A patch made mostly of loops, with greasy side chains next to charged ones, sets a binder an awkward problem. It has to cover methionine, leucine and tyrosine while finding acceptable company for nearby carboxylates, an arginine and stretches of exposed backbone. The patch here belongs to a HAD family hydrolase from a Chloroflexota bacterium, and the binder is a nanobody of 113 residues.

The target, possibly one domain of a larger protein: MNVFFDVDYTILAMDGSLRPRTHEVFQEIKDRGHDLYIWSGVGLRHAEVRQHKLEPYVSDIFVKPLGKFETALTTLRIPVTPDFVIDDYPEIVYAFGGFAVKAYYLPNLLDRELDKVLQAILDFAAEGHSSDPGYCAKHNPS

The starting nanobody: DVQLVESGGGLVQPGGSLRLSCAASESFFRDNPMAWYRQGPGEQRELVAVIPVDGKPIYADSVKGRFTISRDNAKNMVYLLMSNLRPEDTAVYYCNRDAFGPWGQGTQVTVSS

Predicted starting complex, target first:
């Protein structure tokens, strides 16, 4: 599967610190044979991926669409179709299917939201759905 | 173009109060969480308070119960009401939506006896 993670408020807090469990969850996604991508509406986030040593997990980095999701991949020249999107912005998750996370604004060492994301990815890969409330089936299949 | 203008800082005695204001451009402010940060002399900038678009404010432990963040979405304004100020609150205060620039000039708060 092609798994896409947003950056701000998804894996980074507002101070730039990394959400708990990011390394462990990214490693497990890779170990399960999925391809992991990073995207952001702010731009290409190579510096943050490098700063937090996430390069071993990340297959590519893109600029994230902010709307018009039916045509966004062509417009942005993204050659990979998202199968599962993780984002705090629910509308992009509804457009592609995936998990709408609780936004990560302040550092919290007890945050375990990404463990729920991992389980939802595993359930979706095995069964095509998840029972987690954060899971969103793709709303506008073409 | 992004503009962030902080104001309301000053010199105050310990236990005093100040109210900070931040004017942001609409494109920067609209549909985004906003926050106050501060940077003391020789220190890294630290997050102080967060105000989501719709939701409850969130505070750093060092300011809980003393500071109140609020926003006016119609005016693209963010406020920080600071009460019971301490010398360790001395810093330049900035508003933003994340740690990824741009930054305004900030507003100096100095708490001294």
């Amino acid at each position: 599967m092609n798994v896409f993670f947003d950056v701000d408020y998804t894996i980074l807090a507002m101070d730039g610190s990394l959400r708990p469990r990011t390394h462990e969850v990214f490693q497990e996604i890779k170990d399960r044979g999925h391809d992991l991508y990073i995207w952001s509406g702010v731009g290409l986030r190579h510096a943050e991926v490098r700063q937090h040593k996430l390069e071993p997990y990340v297959s590519d980095i893109f600029v994230k669409p902010l709307g018009k999701f039916e045509t966004a991949l062509t417009t942005l020249r993204i050659p990979v179709t998202p199968d599962f999107v993780i984002d705090d912005y629910p509308e992009i998750v509804y457009a592609f299917g995936g998990f709408a996370v609780k936004a990560y604004y302040l550092p919290n060492l007890l945050d375990r939201e990404l463990d729920k994301v991992l389980q939802a990815i595993l359930d979706f890969a095995a069964e095509g759905h998840s029972s987690d409330p954060g899971y969103c089936a793709k709303h506008n299949p073409s | 173009d992004v503009q962030l203008v902080e104001s309301g800082g000053g010199l105050v005695q310990p236990g005093g109060s100040l109210r900070l204001s931040c004017a942001a451009s609409e494109s920067f402010f609209r549909d985004n969480p906003m926050a106050w940060y501060r940077q003391g002399p020789g220190e890294q900038r630290e997050l102080v308070a967060v105000i989501p678009v719709d939701g409850k404010p969130i505070y750093a432990d060092s300011v809980k119960g003393r500071f109140t963040i609020s926003r006016d979405n119609a005016k693209n304004m963010v406020y920080l009401l600071m009460s019971n100020l301490r010398p360790e609150d001395t810093a330049v205060y900035y508003c933003n939506r994340d740690a990824f620039g741009p930054w305004g000039q900030g507003t100096q708060v100095t708490v001294s006896s």

Every structure and every effect on binding described here is a computed estimate, and none is a measurement. Residues are numbered sequentially along each chain, with no antibody numbering scheme.

In the starting model, the target's Met14 lies among the nanobody's Pro33, Ala35, Leu47 and Val50, and its backbone forms hydrogen bonds with the nanobody's Tyr37 and Ala99. CDR2 covers the target's Tyr105 and Leu106, while CDR3 runs past its Asp8, Tyr9 and Asp15. Each variant mutates the running best, initially this starting design, and is compared with it.

The first mutation is D98F, in CDR3, where the nanobody's Asp98 sits close to another negative charge, the target's Asp8. The variant comes out behind in the prediction and is dropped. It has no reliably placed complex, so there are no new contacts to read. Phenylalanine removes the like charge, but a bulky, nonpolar ring may be a poor neighbor for a carboxylate.

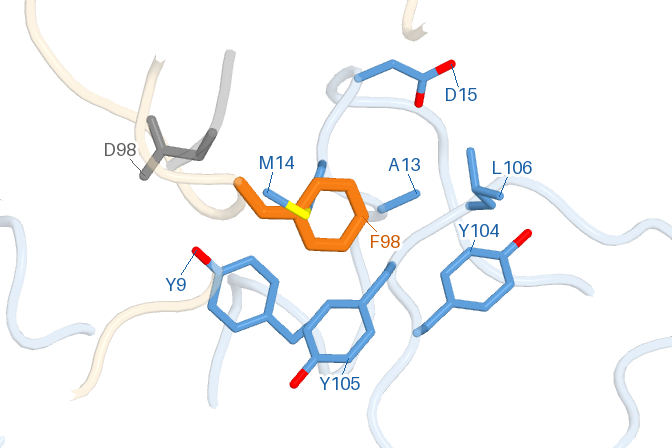
D98F laid onto the earlier design's pose near the target's Tyr9, Met14 and Tyr105, with the old side chain in gray, the new one in orange and target residues in blue. These views use one predicted model apiece and draw its polar contacts as dashes; the text follows the consensus of the predictions, so the two can differ.

A35R+P52M changes two small nanobody residues: Ala35 in CDR1, which rests against the target's Met14, and Pro52 in CDR2, which rests against its Tyr105. The pair is predicted to be damaging, and the starting design stays. Here too the binding geometry is uncertain. Arginine could crowd the methionine with a long, charged side chain, and losing proline could loosen CDR2, but the two effects cannot be separated.

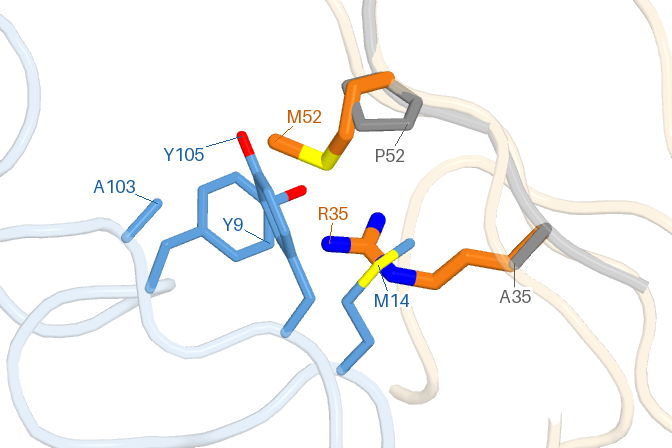
A35R+P52M laid onto the earlier design's pose, with the target's Tyr9, Met14, Ala103 and Tyr105.

Further along CDR2, I58S replaces an isoleucine that lies against the target's Tyr105 and Leu106. This variant falls behind the starting design in the prediction, without settling into a trustworthy pose. Serine is short and polar, so it probably leaves uncovered the hydrophobic surface that isoleucine buried.

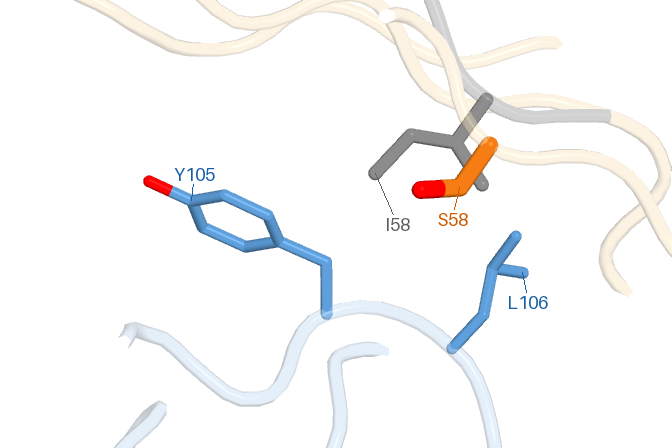
I58S beside the target's Tyr105 and Leu106.

A99Y returns to CDR3, where Ala99 makes a backbone-to-backbone hydrogen bond with the target's Met14 and touches its Asp15. The mutation is predicted to be advantageous and gives a new running best. Tyr99 keeps the backbone bond, lies along the target's Met14, Asp15 and Gly16, and forms hydrogen bonds with its Arg45 and Glu48. The likely benefit is that one side chain does two jobs. The ring covers the loop, while the hydroxyl, which can both donate and accept a hydrogen bond, reaches the charged residues beyond.

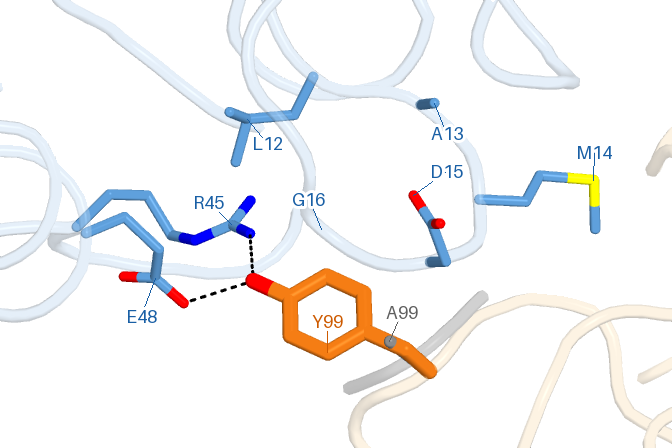
A99Y with the target's loop from Leu12 to Gly16, along with its Arg45 and Glu48.

On that background comes D98N. The nanobody's Asp98 is still near the target's Asp8, and in this model it also touches and hydrogen bonds to the target's Tyr9. The variant comes out ahead in the prediction, so Asn98 is carried forward with Tyr99. The asparagine gives up the Tyr9 contacts and forms a hydrogen bond with Asp8. An amide is almost the same size as a carboxylate, but it is neutral and can donate a hydrogen bond, which plausibly turns a repulsion into an attraction. Phenylalanine removed the charge too, but offered neither the shape nor the donor.

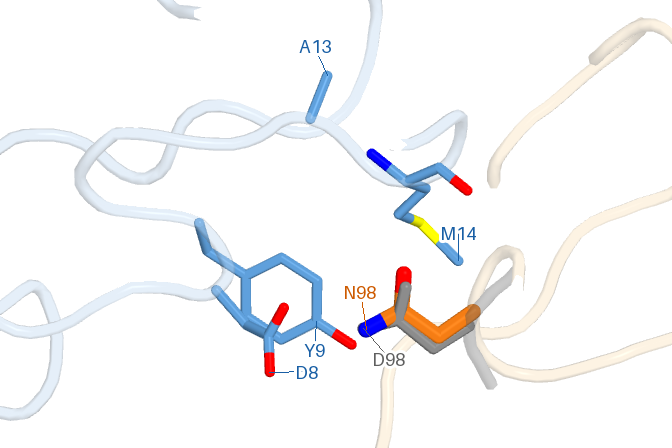
D98N with the target's Asp8, Tyr9, Ala13 and Met14.

I58L swaps the CDR2 isoleucine on the target's Tyr105 and Leu106 for its isomer. The prediction puts it ahead, and it joins the running best. Leu58 touches the same residues, and elsewhere the nanobody's Tyr99 gains contact with the target's Leu12. Moving the branch one carbon outward may improve the fit, though the contacts alone do not show why leucine is preferred.

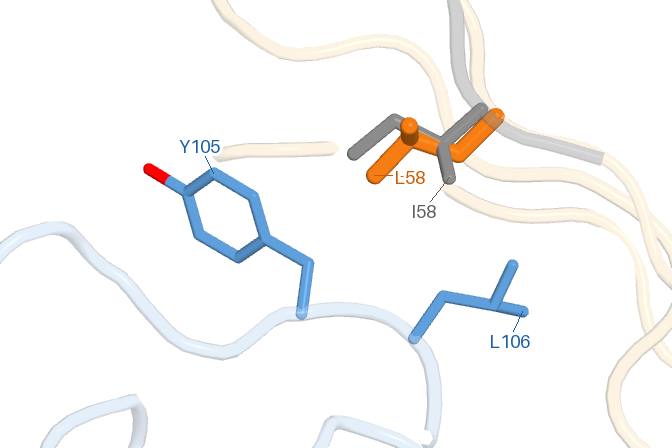
I58L against the target's Tyr105 and Leu106.

R97Y+Y99S alters CDR3 on both sides of Asn98. Arg97 uses its backbone to hydrogen bond to the target's Tyr9, while Tyr99 spans the target's Leu12 and Met14 to Gly16 and bonds to its Arg45 and Glu48. The combination is predicted to be severely damaging and is discarded. Tyr97 retains the backbone bond. Ser99 keeps its own to Met14, touches Asp15 and bonds to the Gly16 backbone, but cannot reach Arg45 or Glu48. The nanobody's Asn98 and Phe100 both lose the target's Asp8, with Phe100 now meeting Arg45. Losing the long tyrosine at 99 is a plausible cause, although the new ring at 97 may also disturb the loop.

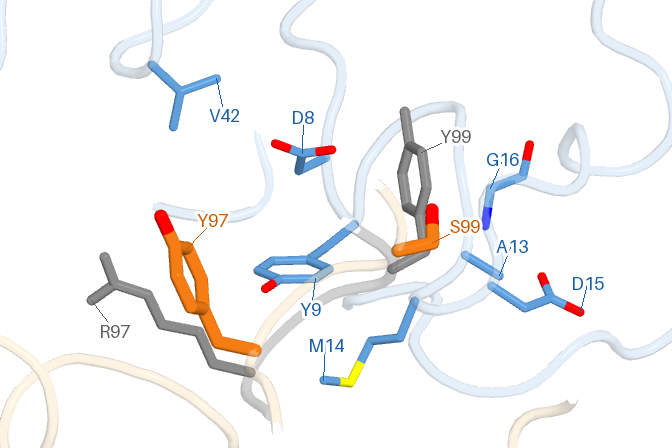
R97Y+Y99S with target residues including Asp8, Tyr9, Met14, Asp15 and Gly16.

With L58F, an aromatic ring takes the place of the nanobody's leucine on the target's Tyr105 and Leu106. It comes out behind in the prediction, and leucine stays. Phe58 still contacts both residues, but across the interface the nanobody's Phe100 loses the target's Asp8. The larger ring may shift how the nanobody sits. Taken with serine and isoleucine, this suggests that position 58 suits a medium-sized aliphatic side chain.

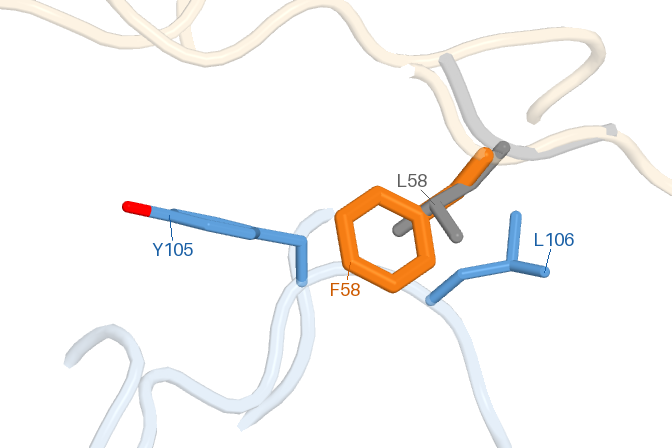
L58F against the target's Tyr105 and Leu106.

Next door in CDR2, Y59F removes the hydroxyl from a tyrosine that only grazes the target's Leu106. The mutation is predicted to be tolerated, with no real gain or loss, and the running best keeps Tyr59. Phenylalanine makes the same glancing contact, so the hydroxyl appears to contribute little to this interface.

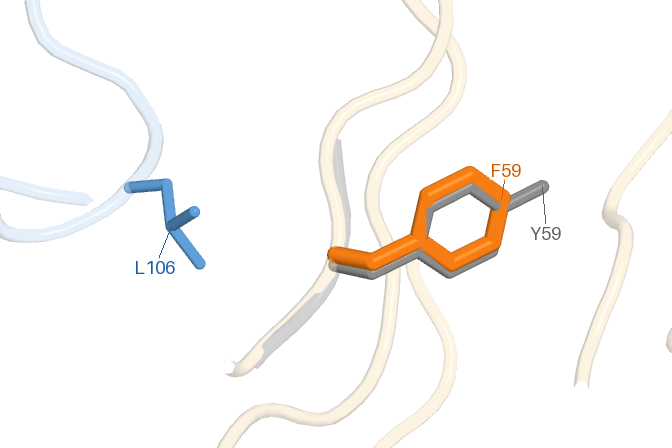
Y59F near the target's Leu106.

N98H+Y99F changes the CDR3 asparagine that bonds to the target's Asp8, along with the tyrosine that covers the Met14 loop and bonds to Arg45 and Glu48. The variant lands far behind in the prediction and is set aside. His98 only brushes the target's Asp8, Tyr9, Met14 and Val42. Phe99 still covers the loop, but the bonds to Arg45 and Glu48 are gone, as is the backbone bond to Met14. The nanobody's Phe100 also leaves Asp8. Covering the surface seems insufficient without the polar links, though the blame cannot be divided between the two mutations.

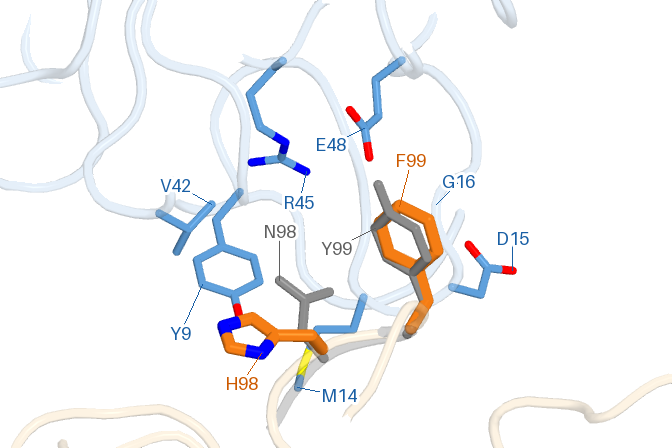
N98H+Y99F with target residues including Tyr9, Met14, Val42, Arg45 and Glu48.

V50A shortens a CDR2 valine that contacts both Met14 and Tyr105 on the target. The change is predicted to be damaging, so valine remains. Ala50 makes only faint contact with the target's Met14 and Leu106. The valine's methyl groups probably fill space between the methionine and the tyrosine that alanine leaves empty.

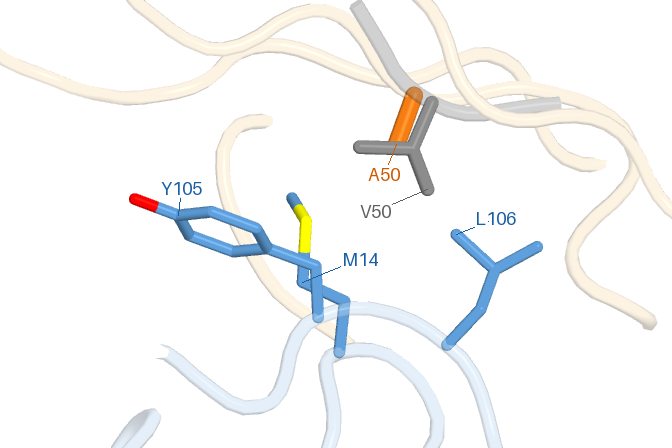
V50A with the target's Met14, Tyr105 and Leu106.

R97Q takes the positive charge off the CDR3 residue whose backbone bonds to the target's Tyr9. It comes out about level in the prediction, and Arg97 is retained. Gln97 makes the same bond, although the nanobody's Tyr99 loses touch with the target's Leu12. A backbone interaction can survive a change of side chain, as it also did with tyrosine here, and the arginine's charge seems dispensable.

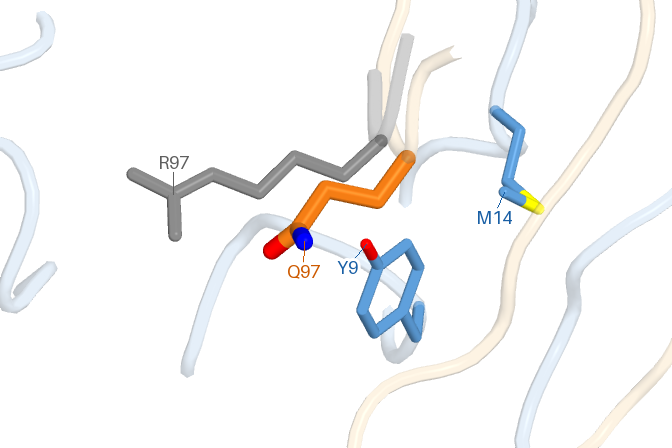
R97Q with the target's Tyr9 and Met14.

N98T puts a different small polar residue in place of the nanobody's asparagine, the hydrogen bond partner of the target's Asp8. The prediction places it behind the running best, which is unchanged. Thr98 only skims the target's Asp8 and Met14, and the nanobody's Phe100 loses its Asp8 contact. Threonine can donate a hydrogen bond, but its hydroxyl sits closer to the backbone than asparagine's amide and probably falls short.

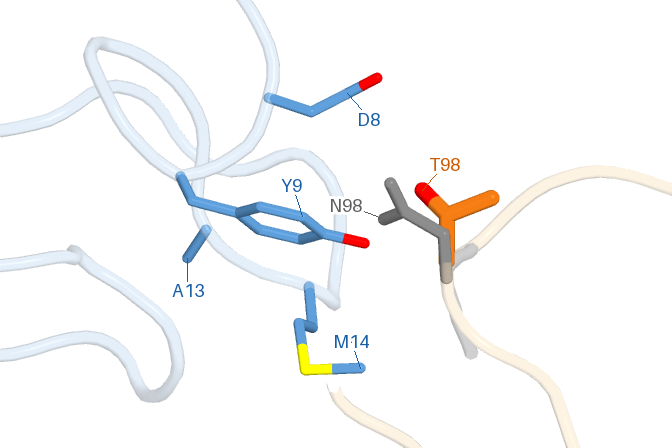
N98T with the target's Asp8, Tyr9, Ala13 and Met14.

N32Y+V53P mutates Asn32 in CDR1 and Val53 in CDR2, neither of which has a consistent contact with the target. The pair is predicted to be advantageous, and both mutations enter the running best. Tyr32 lightly touches the target's Tyr9, and Pro53 lightly touches its Tyr105. Such marginal contacts do not explain the gain well. Proline might stiffen CDR2 and tyrosine might add cover at the rim, but neither is tested alone.

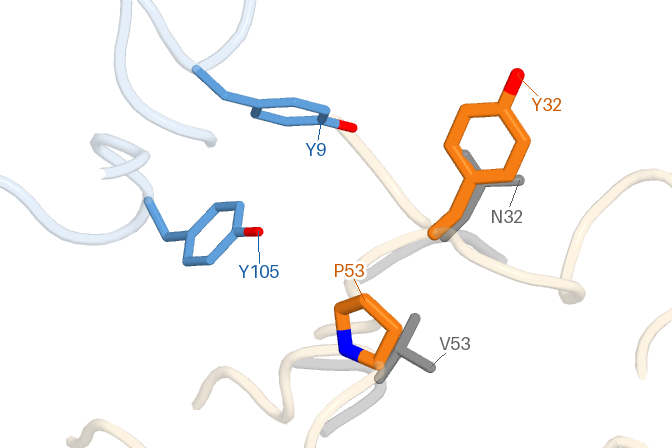
N32Y+V53P with the target's Tyr9 and Tyr105.

N98F, made on this updated nanobody, replaces the amide bonded to the target's Asp8 with an aromatic ring. The variant comes out far behind in the prediction and is not kept. No dependable pose emerges. Phenylalanine now has no repulsion to relieve and a hydrogen bond to lose, which may be why the setback is larger than when it replaced aspartate.

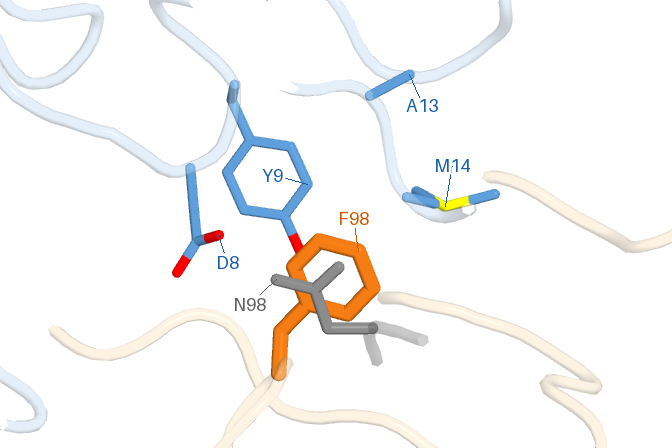
N98F with the target's Asp8, Tyr9, Ala13 and Met14.

Y99V puts a short, branched side chain in place of the CDR3 tyrosine that stretches over the target's Met14 loop to Arg45 and Glu48. It is predicted to be damaging, and Tyr99 stays. Val99 contacts only the target's Asp15, and the backbone bond to Met14 disappears. The nanobody's Phe100 leaves the target's Asp8 and Val42 for Leu12, Gly16 and Glu48, while Asn98 loses its bond to Asp8. The neighboring ring seems to move into the vacated space, which suggests that Tyr99 also helps hold CDR3 in position.

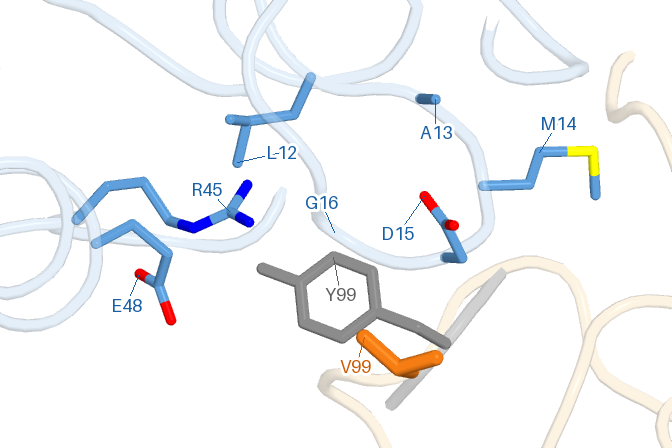
Y99V with the target's loop from Leu12 to Gly16, along with its Arg45 and Glu48.

The best design overall is therefore N32Y+V53P+I58L+D98N+A99Y. It comes out far ahead of the starting nanobody in the prediction, and its interface is modelled with confidence.

Its sequence: DVQLVESGGGLVQPGGSLRLSCAASESFFRDYPMAWYRQGPGEQRELVAVIPPDGKPLYADSVKGRFTISRDNAKNMVYLLMSNLRPEDTAVYYCNRNYFGPWGQGTQVTVSS

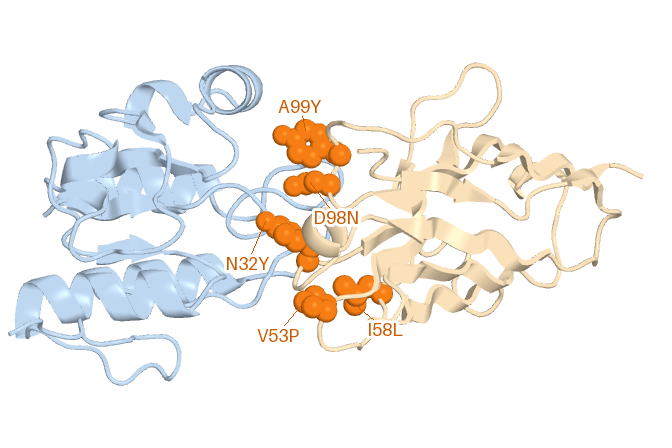
The whole final complex, with the target in pale blue, the nanobody in pale orange and the side chains that differ from the start as orange spheres.

For this target, the predictions favor a close-fitting hydrophobic surface around Met14, Tyr105 and Leu106. The nanobody supplies it with Pro33, Ala35, Leu47, Val50, Pro52 and Leu58, while its Tyr37 bonds to the Met14 backbone. Position 50 does better with valine than alanine, and position 58 does best with leucine, ahead of isoleucine, serine or phenylalanine. Arginine at 35 combined with methionine at 52 is disfavored. At the rim, Tyr32 and Pro53 are favored as a pair, while the hydroxyl at 59 and the charge at 97 appear optional.

In CDR3, the predictions favor polar groups with the right reach. Position 98 wants asparagine, a compact, neutral donor for the target's Asp8, and a like charge, a phenylalanine ring or a shorter polar side chain is best avoided. Position 99 wants tyrosine, which covers the target's loop from Leu12 to Gly16, keeps the backbone bond to Met14 and reaches Arg45 and Glu48, leaving the nanobody's Phe100 against Asp8 and Val42. Every variant that replaces that tyrosine, alone or with another mutation, is predicted to bind less well.